# Side-chain swaps in a minibinder against a YceI-like protein

The target is a lipid/polyisoprenoid-binding YceI-like domain-containing protein: MQLSTTLSRIVIGAALAAGAQAALAQQQLVPAQSEVQFTARQMGVPLEGQFKKFSAQVAFDPAKLATSKIAFTVDTGSATLGSRETDAELPKPAWFNVPKFPQAQFVSSSIKALGGGKFEVAGALTIKGNSQNVVVPVTLTQNGTTTTATGALPIKRLAFKIGENEWADTSMVADDVQVKFKLALTGIGKL

The starting design is a 63-residue minibinder: QINILEGYKYFKKVFKKLGLSEKELMKIFKKLAKEHIGDDFEEFAKKVEEAKKSGSYKKYLEQ

Predicted structure:
């Protein structure tokens, strides 16, 4: 009886863990309805770009923020400034160094509700192997089964060593870069 | 407007054989780009070639 009960607990535990992972896999990013954009400045003039490939792992319960977790991943090789000639430079060591650092990642550490569908998501942003702690302001809006997360994040590109050597001159390309996002998500509970 | 990365790549091609140091090349490029950042690429390319042919790029090295 004792051995049978122990085996049953182990089997039940494994099945529950598998079920829990299946439930979490249903909170999904919808890439076709999502975008990640950035604005740099070249001698004061806006230079607009985007990342075309990204993914998310989302375990978000608006009623249980303390146990919620977000990981967002961007393919650095998908960066574009809208020009083939420029886009050929972005994978190089002075910029993203894509062969060594194919991904940039944000991993949440805490989530704070501000009311009105607004949140602050604290976490670590890692680009080109350099990590910075950031707080990401996020607005969630819901329409039907889709939750849209929008926000903007200013970064200092040189803290991540993006644009080295001659490109470290901030009078040519500003240190400040604005990242803007619109992320469509499914499986998020009612706010 | 030009893309500054594309502009620099073209500039270095045009100025390649003048025996200028990397520091001198960057100083010239920065002044040209500042004056012409609002131009389209064809206009910028003409200004780069004119600066080389006329020798006017030398004025940017005096500072």
């Amino acid at each position: 009886m004792q051995l049978s009960t122990t085996l049953s607990r182990i089997v039940i535990g494994a099945a529950l863990a598998a079920g829990a992972q299946a439930a979490l896999a249903q909170q999904q990013l919808v890439p076709a309805q999502s975008e990640v954009q950035f604005t740099a400045r070249q001698m004061g003039v806006p230079l607009e770009g985007q990342f075309k490939k990204f993914s998310a792992q989302v375990a978000f319960d608006p009623a249980k923020l303390a146990t919620s977790k977000i990981a967002f991943t961007v393919d650095t090789g998908s960066a574009t400034l809208g020009s083939r000639e420029t886009d050929a430079e972005l994978p190089k060591p002075a910029w993203f160094n894509v062969p060594k650092f194919p991904q940039a990642q944000f991993v949440s550490s805490s989530i704070k509700a501000l009311g009105g569908g607004k949140f602050e998501v604290a976490g670590a942003l890692t680009i080109k192997g350099n990590s910075q702690n950031v707080v990401v302001p996020v607005t969630l809006t819901q329409n039907g089964t889709t939750t849209t997360a929008t926000g903007a994040l200013p970064i200092k590109r040189l803290a991540f060593k993006i644009g080295e050597n001659e490109w470290a001159d901030t009078s040519m390309v500003a240190d400040d870069v604005q990242v803007k996002f619109k992320l469509a998500l499914t499986g998020i509970g009612k706010l | 407007q030009i893309n500054i990365l594309e502009g620099y790549k073209y500039f270095k091609k045009v100025f390649k054989k003048l025996g200028l140091s990397e520091k001198e090349l960057m100083k010239i490029f920065k002044k040209l780009a500042k004056e012409h950042i609002g131009d389209d690429f064809e206009e910028f390319a003409k200004k780069v070639e004119e600066a080389k042919k006329s020798g006017s790029y030398k004025k940017y090295l005096e500072q």

Every structure and binding effect described here is a prediction, computed rather than measured.

The binder meets the target with two helices and their flanking loops. Its Ile2 and Ile4 form backbone hydrogen bonds to target Gln42. From the first helix, Ile4 and Leu5 settle against a largely nonpolar patch that includes target Met43, Trp95, Trp167 and Met172, while the second helix also covers those methionines. Binder Lys9 and Lys30 form salt bridges to target Glu89 and Asp169, respectively.

Each round modifies the working design, the best found so far.

## 1. Ile4 to Trp

Swapping binder Ile4 to Trp makes predicted binding much weaker. Isoleucine nestles among target Gln42, Met43, Trp167 and Met172. Tryptophan keeps the backbone hydrogen bond but loses touch with Trp167 and Met172, and binder Met26 also leaves Met172. The indole ring seems too large for this space, and Ile4 stays.

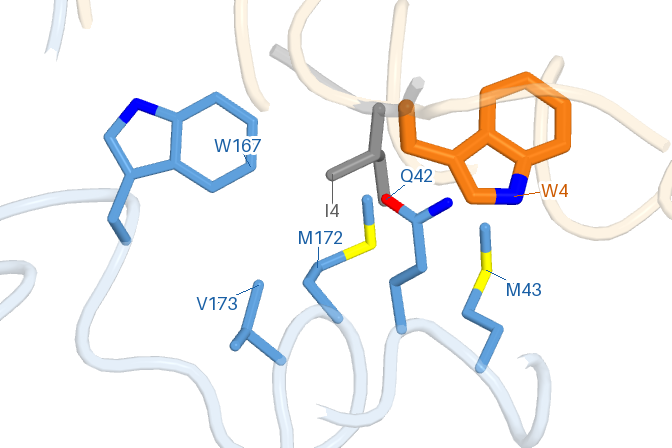
Ile4 to Trp, with the old side chain gray, the new one orange, and target Gln42, Met43, Trp167 and Met172 blue. Dashes in these pictures mark polar contacts in a single prediction; the discussion ignores those that don't recur across predictions.

## 2. Leu5 to Thr

Changing binder Leu5 to Thr is predicted to impair binding. Leucine reaches target Thr86, Trp95 and Trp167, whereas threonine meets only Glu89 and Trp167. Binder Asn3 also loses its hydrogen bond to Thr86. A shorter, more polar side chain probably covers the aromatic patch less well, so leucine remains.

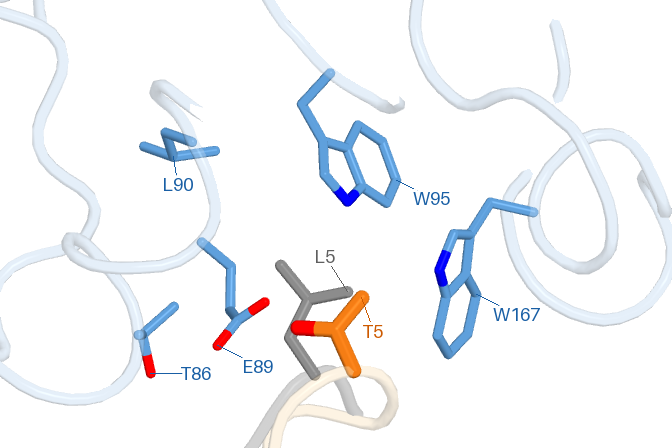
Leu5 to Thr beside target Thr86, Glu89, Trp95 and Trp167.

## 3. Gln1 to Leu and Glu6 to Tyr

Together, binder Gln1 to Leu and Glu6 to Tyr leave predicted binding about the same. At the chain's tip, leucine still touches target Val45 but cannot reproduce glutamine's hydrogen bond to the Pro46 backbone. Tyrosine lies against target Glu85, as glutamate does. Both positions appear tolerant, but neither swap is kept.

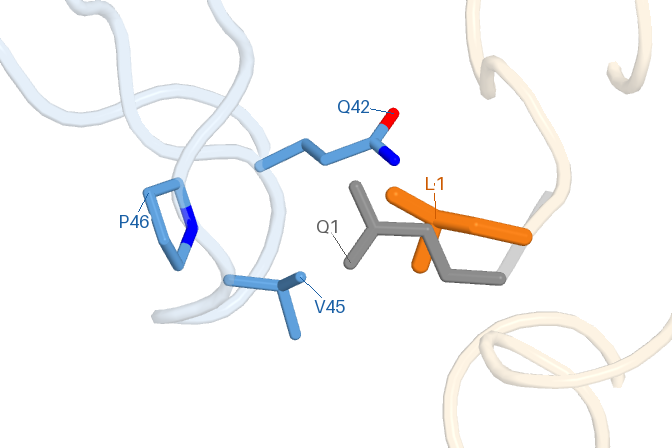
Gln1 to Leu near target Gln42, Val45 and Pro46.

## 4. Lys9 to Asn and Ile37 to Pro

Pairing binder Lys9 to Asn with Ile37 to Pro is predicted to destabilize the complex. Asn9 trades the salt bridge to target Glu89 for a hydrogen bond to the Glu85 backbone, although binder Lys12 takes over the bridge. In the loop after the second helix, Pro37 gives up isoleucine's contacts with target Gln42 and Val45. Either swap could be responsible, and both are dropped.

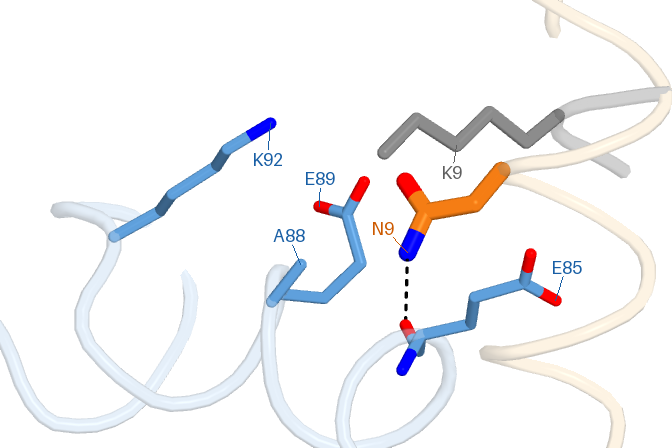
Lys9 to Asn near target Glu85, Glu89 and Lys92.

## 5. Leu5 to Thr and Lys30 to Asp

With binder Leu5 to Thr and Lys30 to Asp, predicted binding is far weaker, and the pair is discarded. The binder cannot be placed reliably, so its new contacts are unknown. Since Thr5 alone costs less, Asp30 appears to add to the damage, plausibly by replacing the salt bridge to target Asp169 with repulsion.

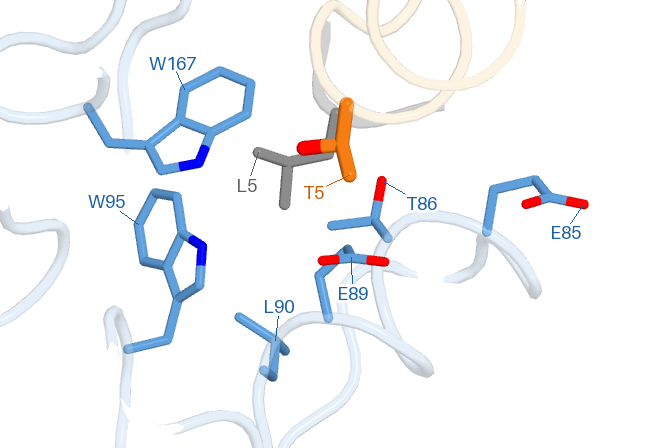
Leu5 to Thr with target Thr86, Trp95 and Trp167.

## 6. Ile4 to Leu

Binder Ile4 to Leu has no appreciable effect on predicted binding. Leucine preserves the backbone hydrogen bond and the fit among target Gln42, Met43, Trp167 and Met172. The site seems to accept either branching pattern at this size. The working design keeps isoleucine.

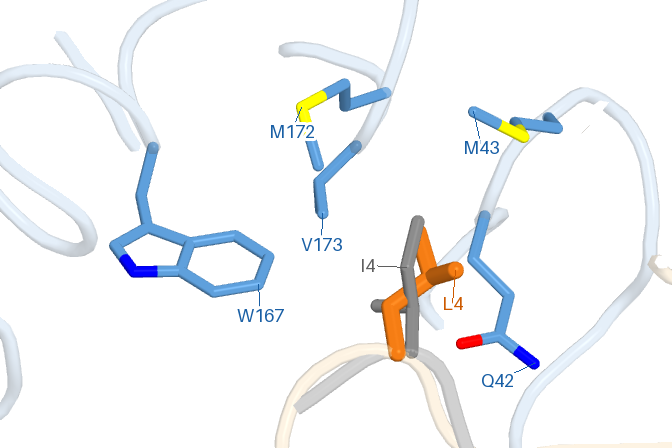
Ile4 to Leu among target Gln42, Met43, Trp167 and Met172.

## 7. Lys9 to Arg

After binder Lys9 to Arg, predicted binding is essentially unchanged. Arginine's broad charged group bridges target Glu85 as well as Glu89, but also approaches the positive Lys92. Added attraction and repulsion may cancel, and the swap is not adopted.

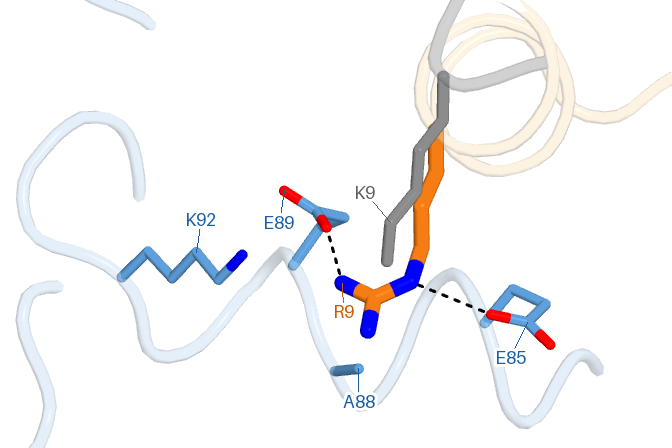
Lys9 to Arg beside target Glu85, Glu89 and Lys92.

## 8. Ile2 to Phe and Ile4 to Leu

Combining binder Ile2 to Phe with Ile4 to Leu is predicted to improve binding, and both enter the working design. Each position keeps its former contacts. Elsewhere, binder Asn3 reaches target Leu47 and binder Glu6 gains a hydrogen bond to target Ser83, while binder Lys30 loses its bond to target Ser171.

Because Leu4 alone is neutral, the gain probably depends on Phe2, perhaps in concert with Leu4. That loop residue shows only a backbone hydrogen bond to target Gln42, so its own contacts do not explain the benefit.

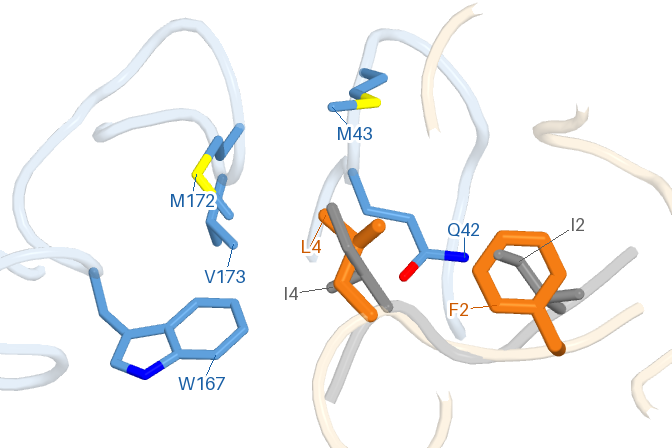
Ile2 to Phe and Ile4 to Leu near target Gln42, Met43, Trp167 and Met172.

## 9. Leu4 to Tyr

Swapping binder Leu4 to Tyr is predicted to destabilize the complex. Tyrosine retains leucine's partners, but binder Gln1 and Glu6 lose their hydrogen bonds and binder Ile37 parts from target Gln42. As with tryptophan, a bulky ring may nudge the rest of the interface out of place. Leu4 is retained.

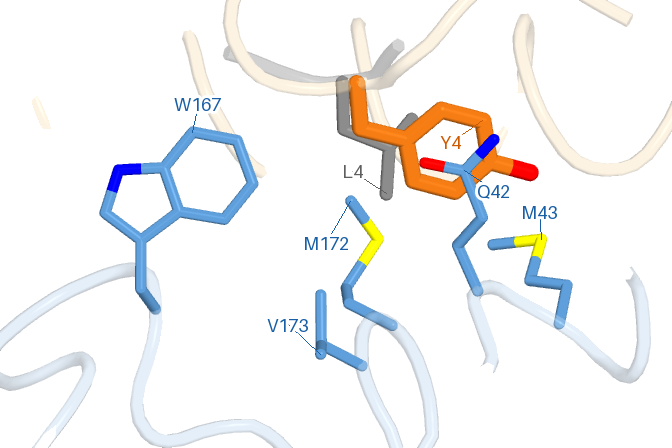
Leu4 to Tyr among target Gln42, Met43, Trp167 and Met172.

## 10. Gln1 to Val and Ile37 to Asn

Binder Gln1 to Val and Ile37 to Asn together are predicted to impair binding severely. Val1 touches target Val45 but lacks the hydrogen bond to Pro46. Asn37 bonds to the target's Met43 backbone while leaving Gln42 and Val45. Lost nonpolar cover at position 37 is a plausible cause, though neither swap is isolated. Both are set aside.

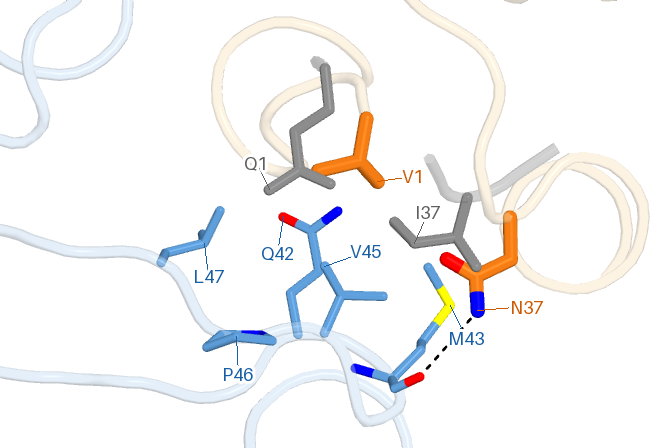
Gln1 to Val and Ile37 to Asn near target Gln42, Met43, Val45 and Pro46.

## 11. Leu5 to Val and Ile37 to Leu

With binder Leu5 to Val and Ile37 to Leu, predicted binding is weaker. Val5 still meets target Trp95 and Trp167 but exchanges Thr86 for Glu89. Leu37 holds target Met43 and Val45 but loses Gln42. Both swaps preserve nonpolar character, suggesting that size or shape matters at one or both sites. Neither is carried forward.

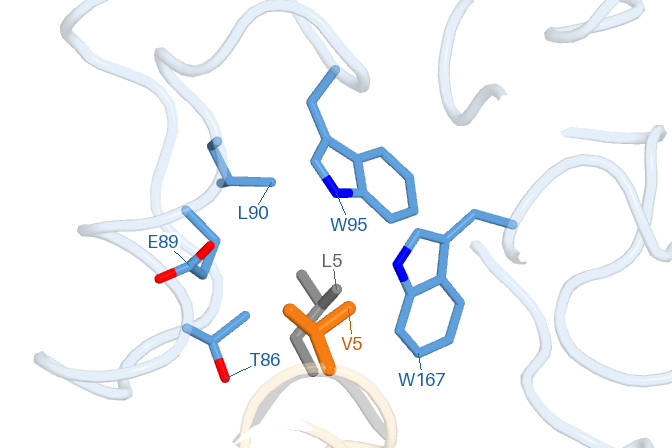
Leu5 to Val beside target Thr86, Glu89, Trp95 and Trp167.

## 12. Met26 to Gln

Changing binder Met26 to Gln leaves predicted binding roughly level. From the second helix, methionine touches target Glu166 and Met172, while glutamine keeps only Glu166. That lost contact may be minor, or offset by binder Lys30 regaining its hydrogen bond to target Ser171. Met26 stays.

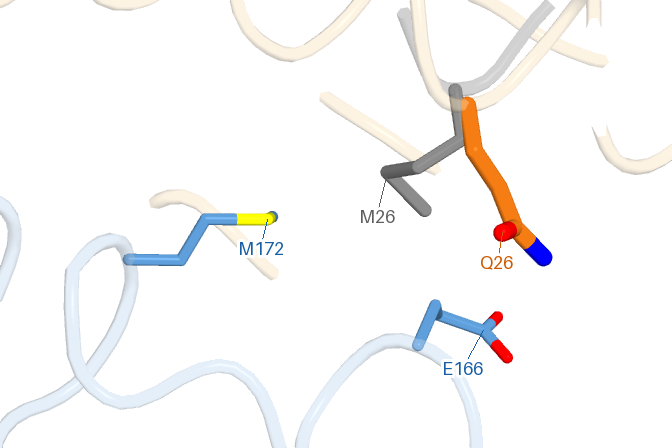
Met26 to Gln near target Glu166 and Met172.

## 13. Leu5 to Tyr and Glu6 to Ala

Binder Leu5 to Tyr, made alongside Glu6 to Ala, is predicted to destabilize the complex greatly. Tyr5 stays against the target's tryptophans and hydrogen-bonds to Glu89, but loses Thr86. Ala6 cannot maintain the hydrogen bond to target Ser83. Crowding by the ring, the missing bond or both may be responsible, and the pair is dropped.

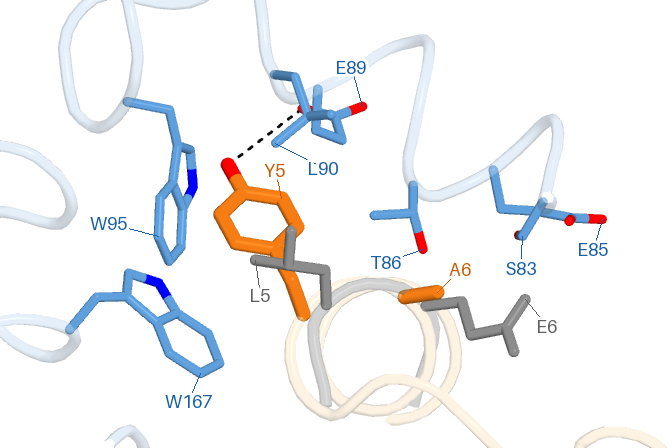
Leu5 to Tyr and Glu6 to Ala near target Ser83, Thr86, Glu89, Trp95 and Trp167.

## 14. Tyr8 to Phe and Lys30 to Thr

Swapping binder Tyr8 to Phe and Lys30 to Thr makes predicted binding much weaker. Phe8 still rests against target Trp167, and Thr30 against Met172, but the salt bridge to target Asp169 disappears. That loss echoes round 5, although a role for tyrosine's hydroxyl cannot be excluded. The working design stands.

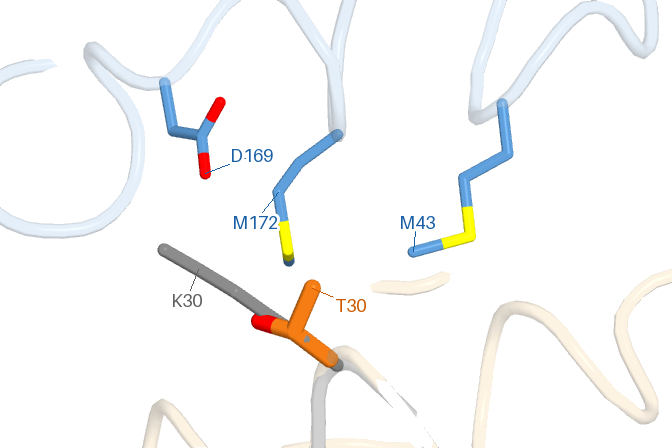
Lys30 to Thr near target Met43, Asp169 and Met172.

## 15. Phe2 to Asn

Binder Phe2 to Asn is predicted to impair binding sharply. The backbone bond to target Gln42 survives, yet binder Gln1 and Glu6 lose their hydrogen bonds and binder Ile37 leaves Gln42. With phenylalanine apparently ahead of isoleucine and asparagine far behind, a large nonpolar residue may help position this loop. Phe2 remains.

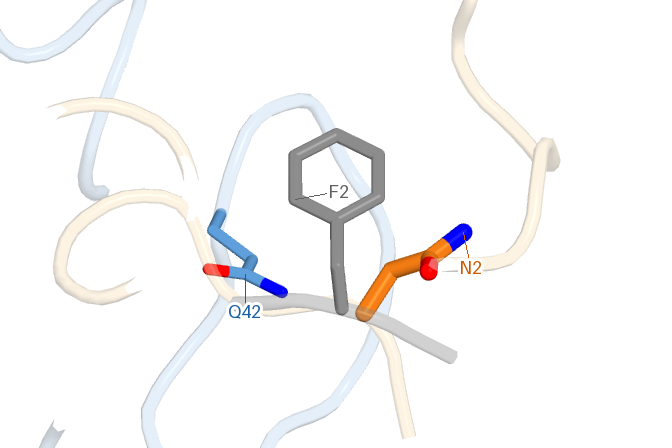
Phe2 to Asn beside target Gln42.

## 16. Gln1 to Pro

Binder Gln1 to Pro makes little difference to predicted binding. Proline forfeits the hydrogen bond to the target's Pro46 backbone and finds no lasting partner. That bond therefore seems dispensable, and its loss in earlier rounds is unlikely to explain their outcomes. Glutamine is kept.

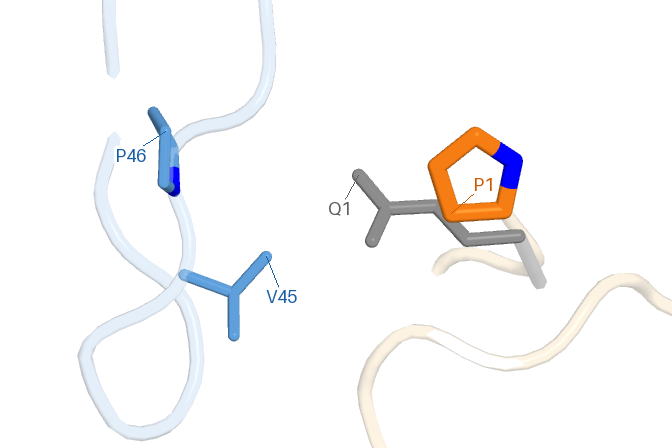
Gln1 to Pro near target Val45 and Pro46.

## 17. Ala33 to Leu

With binder Ala33 to Leu, predicted binding is far weaker. Alanine sits against target Met43, and leucine reaches Met172 as well. However, binder Gln1 and Glu6 lose their hydrogen bonds, and binder Ile37 slips off target Gln42. The extra bulk probably wedges the second helix away from its close fit, so alanine stays.

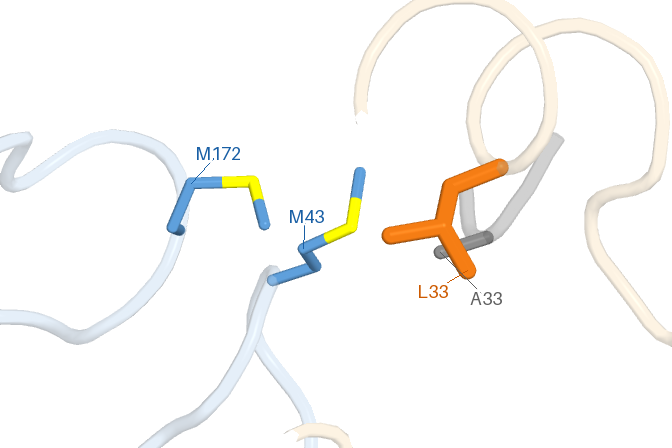
Ala33 to Leu beside target Met43 and Met172.

## 18. Asn3 to Thr

Swapping binder Asn3 to Thr is predicted to stabilize the complex, and the swap is adopted. Like asparagine, threonine touches target Leu47 and hydrogen-bonds to Thr86. The additions lie nearby, where binder Leu5 meets target Glu89 and binder Glu6 meets target Glu85. Threonine often caps the start of a helix, and here it may seat the first helix more favorably.

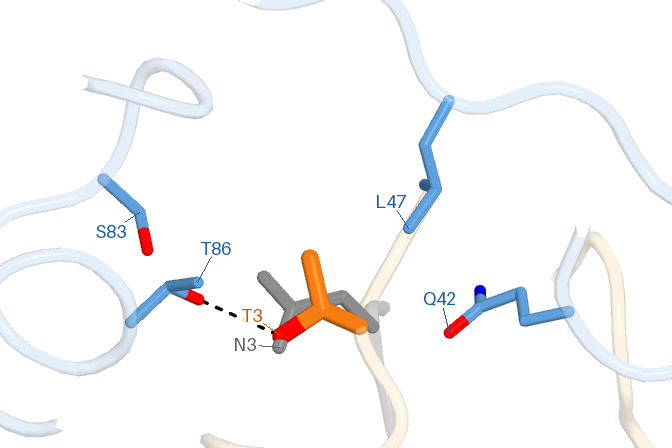
Asn3 to Thr near target Gln42, Leu47, Ser83 and Thr86.

## What this target wants from a binder

The best design overall carries Ile2 to Phe, Asn3 to Thr and Ile4 to Leu, and its predicted binding is much stronger than the starting design's. Its interface is modelled with confidence.

The final sequence is: QFTLLEGYKYFKKVFKKLGLSEKELMKIFKKLAKEHIGDDFEEFAKKVEEAKKSGSYKKYLEQ

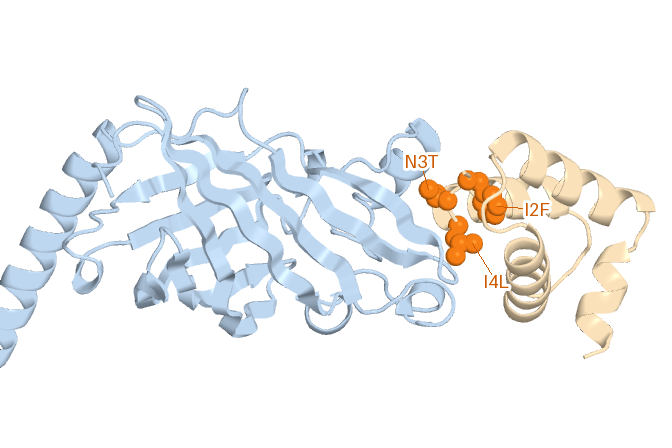
The final complex, with the target pale blue, the binder pale orange and the side chains that differ from the start as orange spheres.

The predictions favor a binder anchored around the start of its first helix. Positions 2 and 4 offer backbone hydrogen bonds to target Gln42, with phenylalanine preferred at 2 and threonine at 3, beside target Thr86. Position 4 suits leucine or isoleucine against target Met43, Trp167 and Met172, and position 5 suits leucine against Trp95 and Trp167.

Further along the binder, the predictions favor a small alanine at 33. Paired swaps suggest, less firmly, keeping lysine at 30 for target Asp169 and isoleucine at 37 for Gln42, Met43 and Val45. Lysine and arginine serve about equally at 9, opposite target Glu89, while positions 1 and 26 allow some freedom.

The choices to avoid are bulky aromatic rings at 4, extra volume at 33, small polar residues at 2 or 5, and probably loss of the positive charge at 30. In these models, a side chain that fits its space and leaves its neighbors seated tends to fare better than one that merely adds a contact.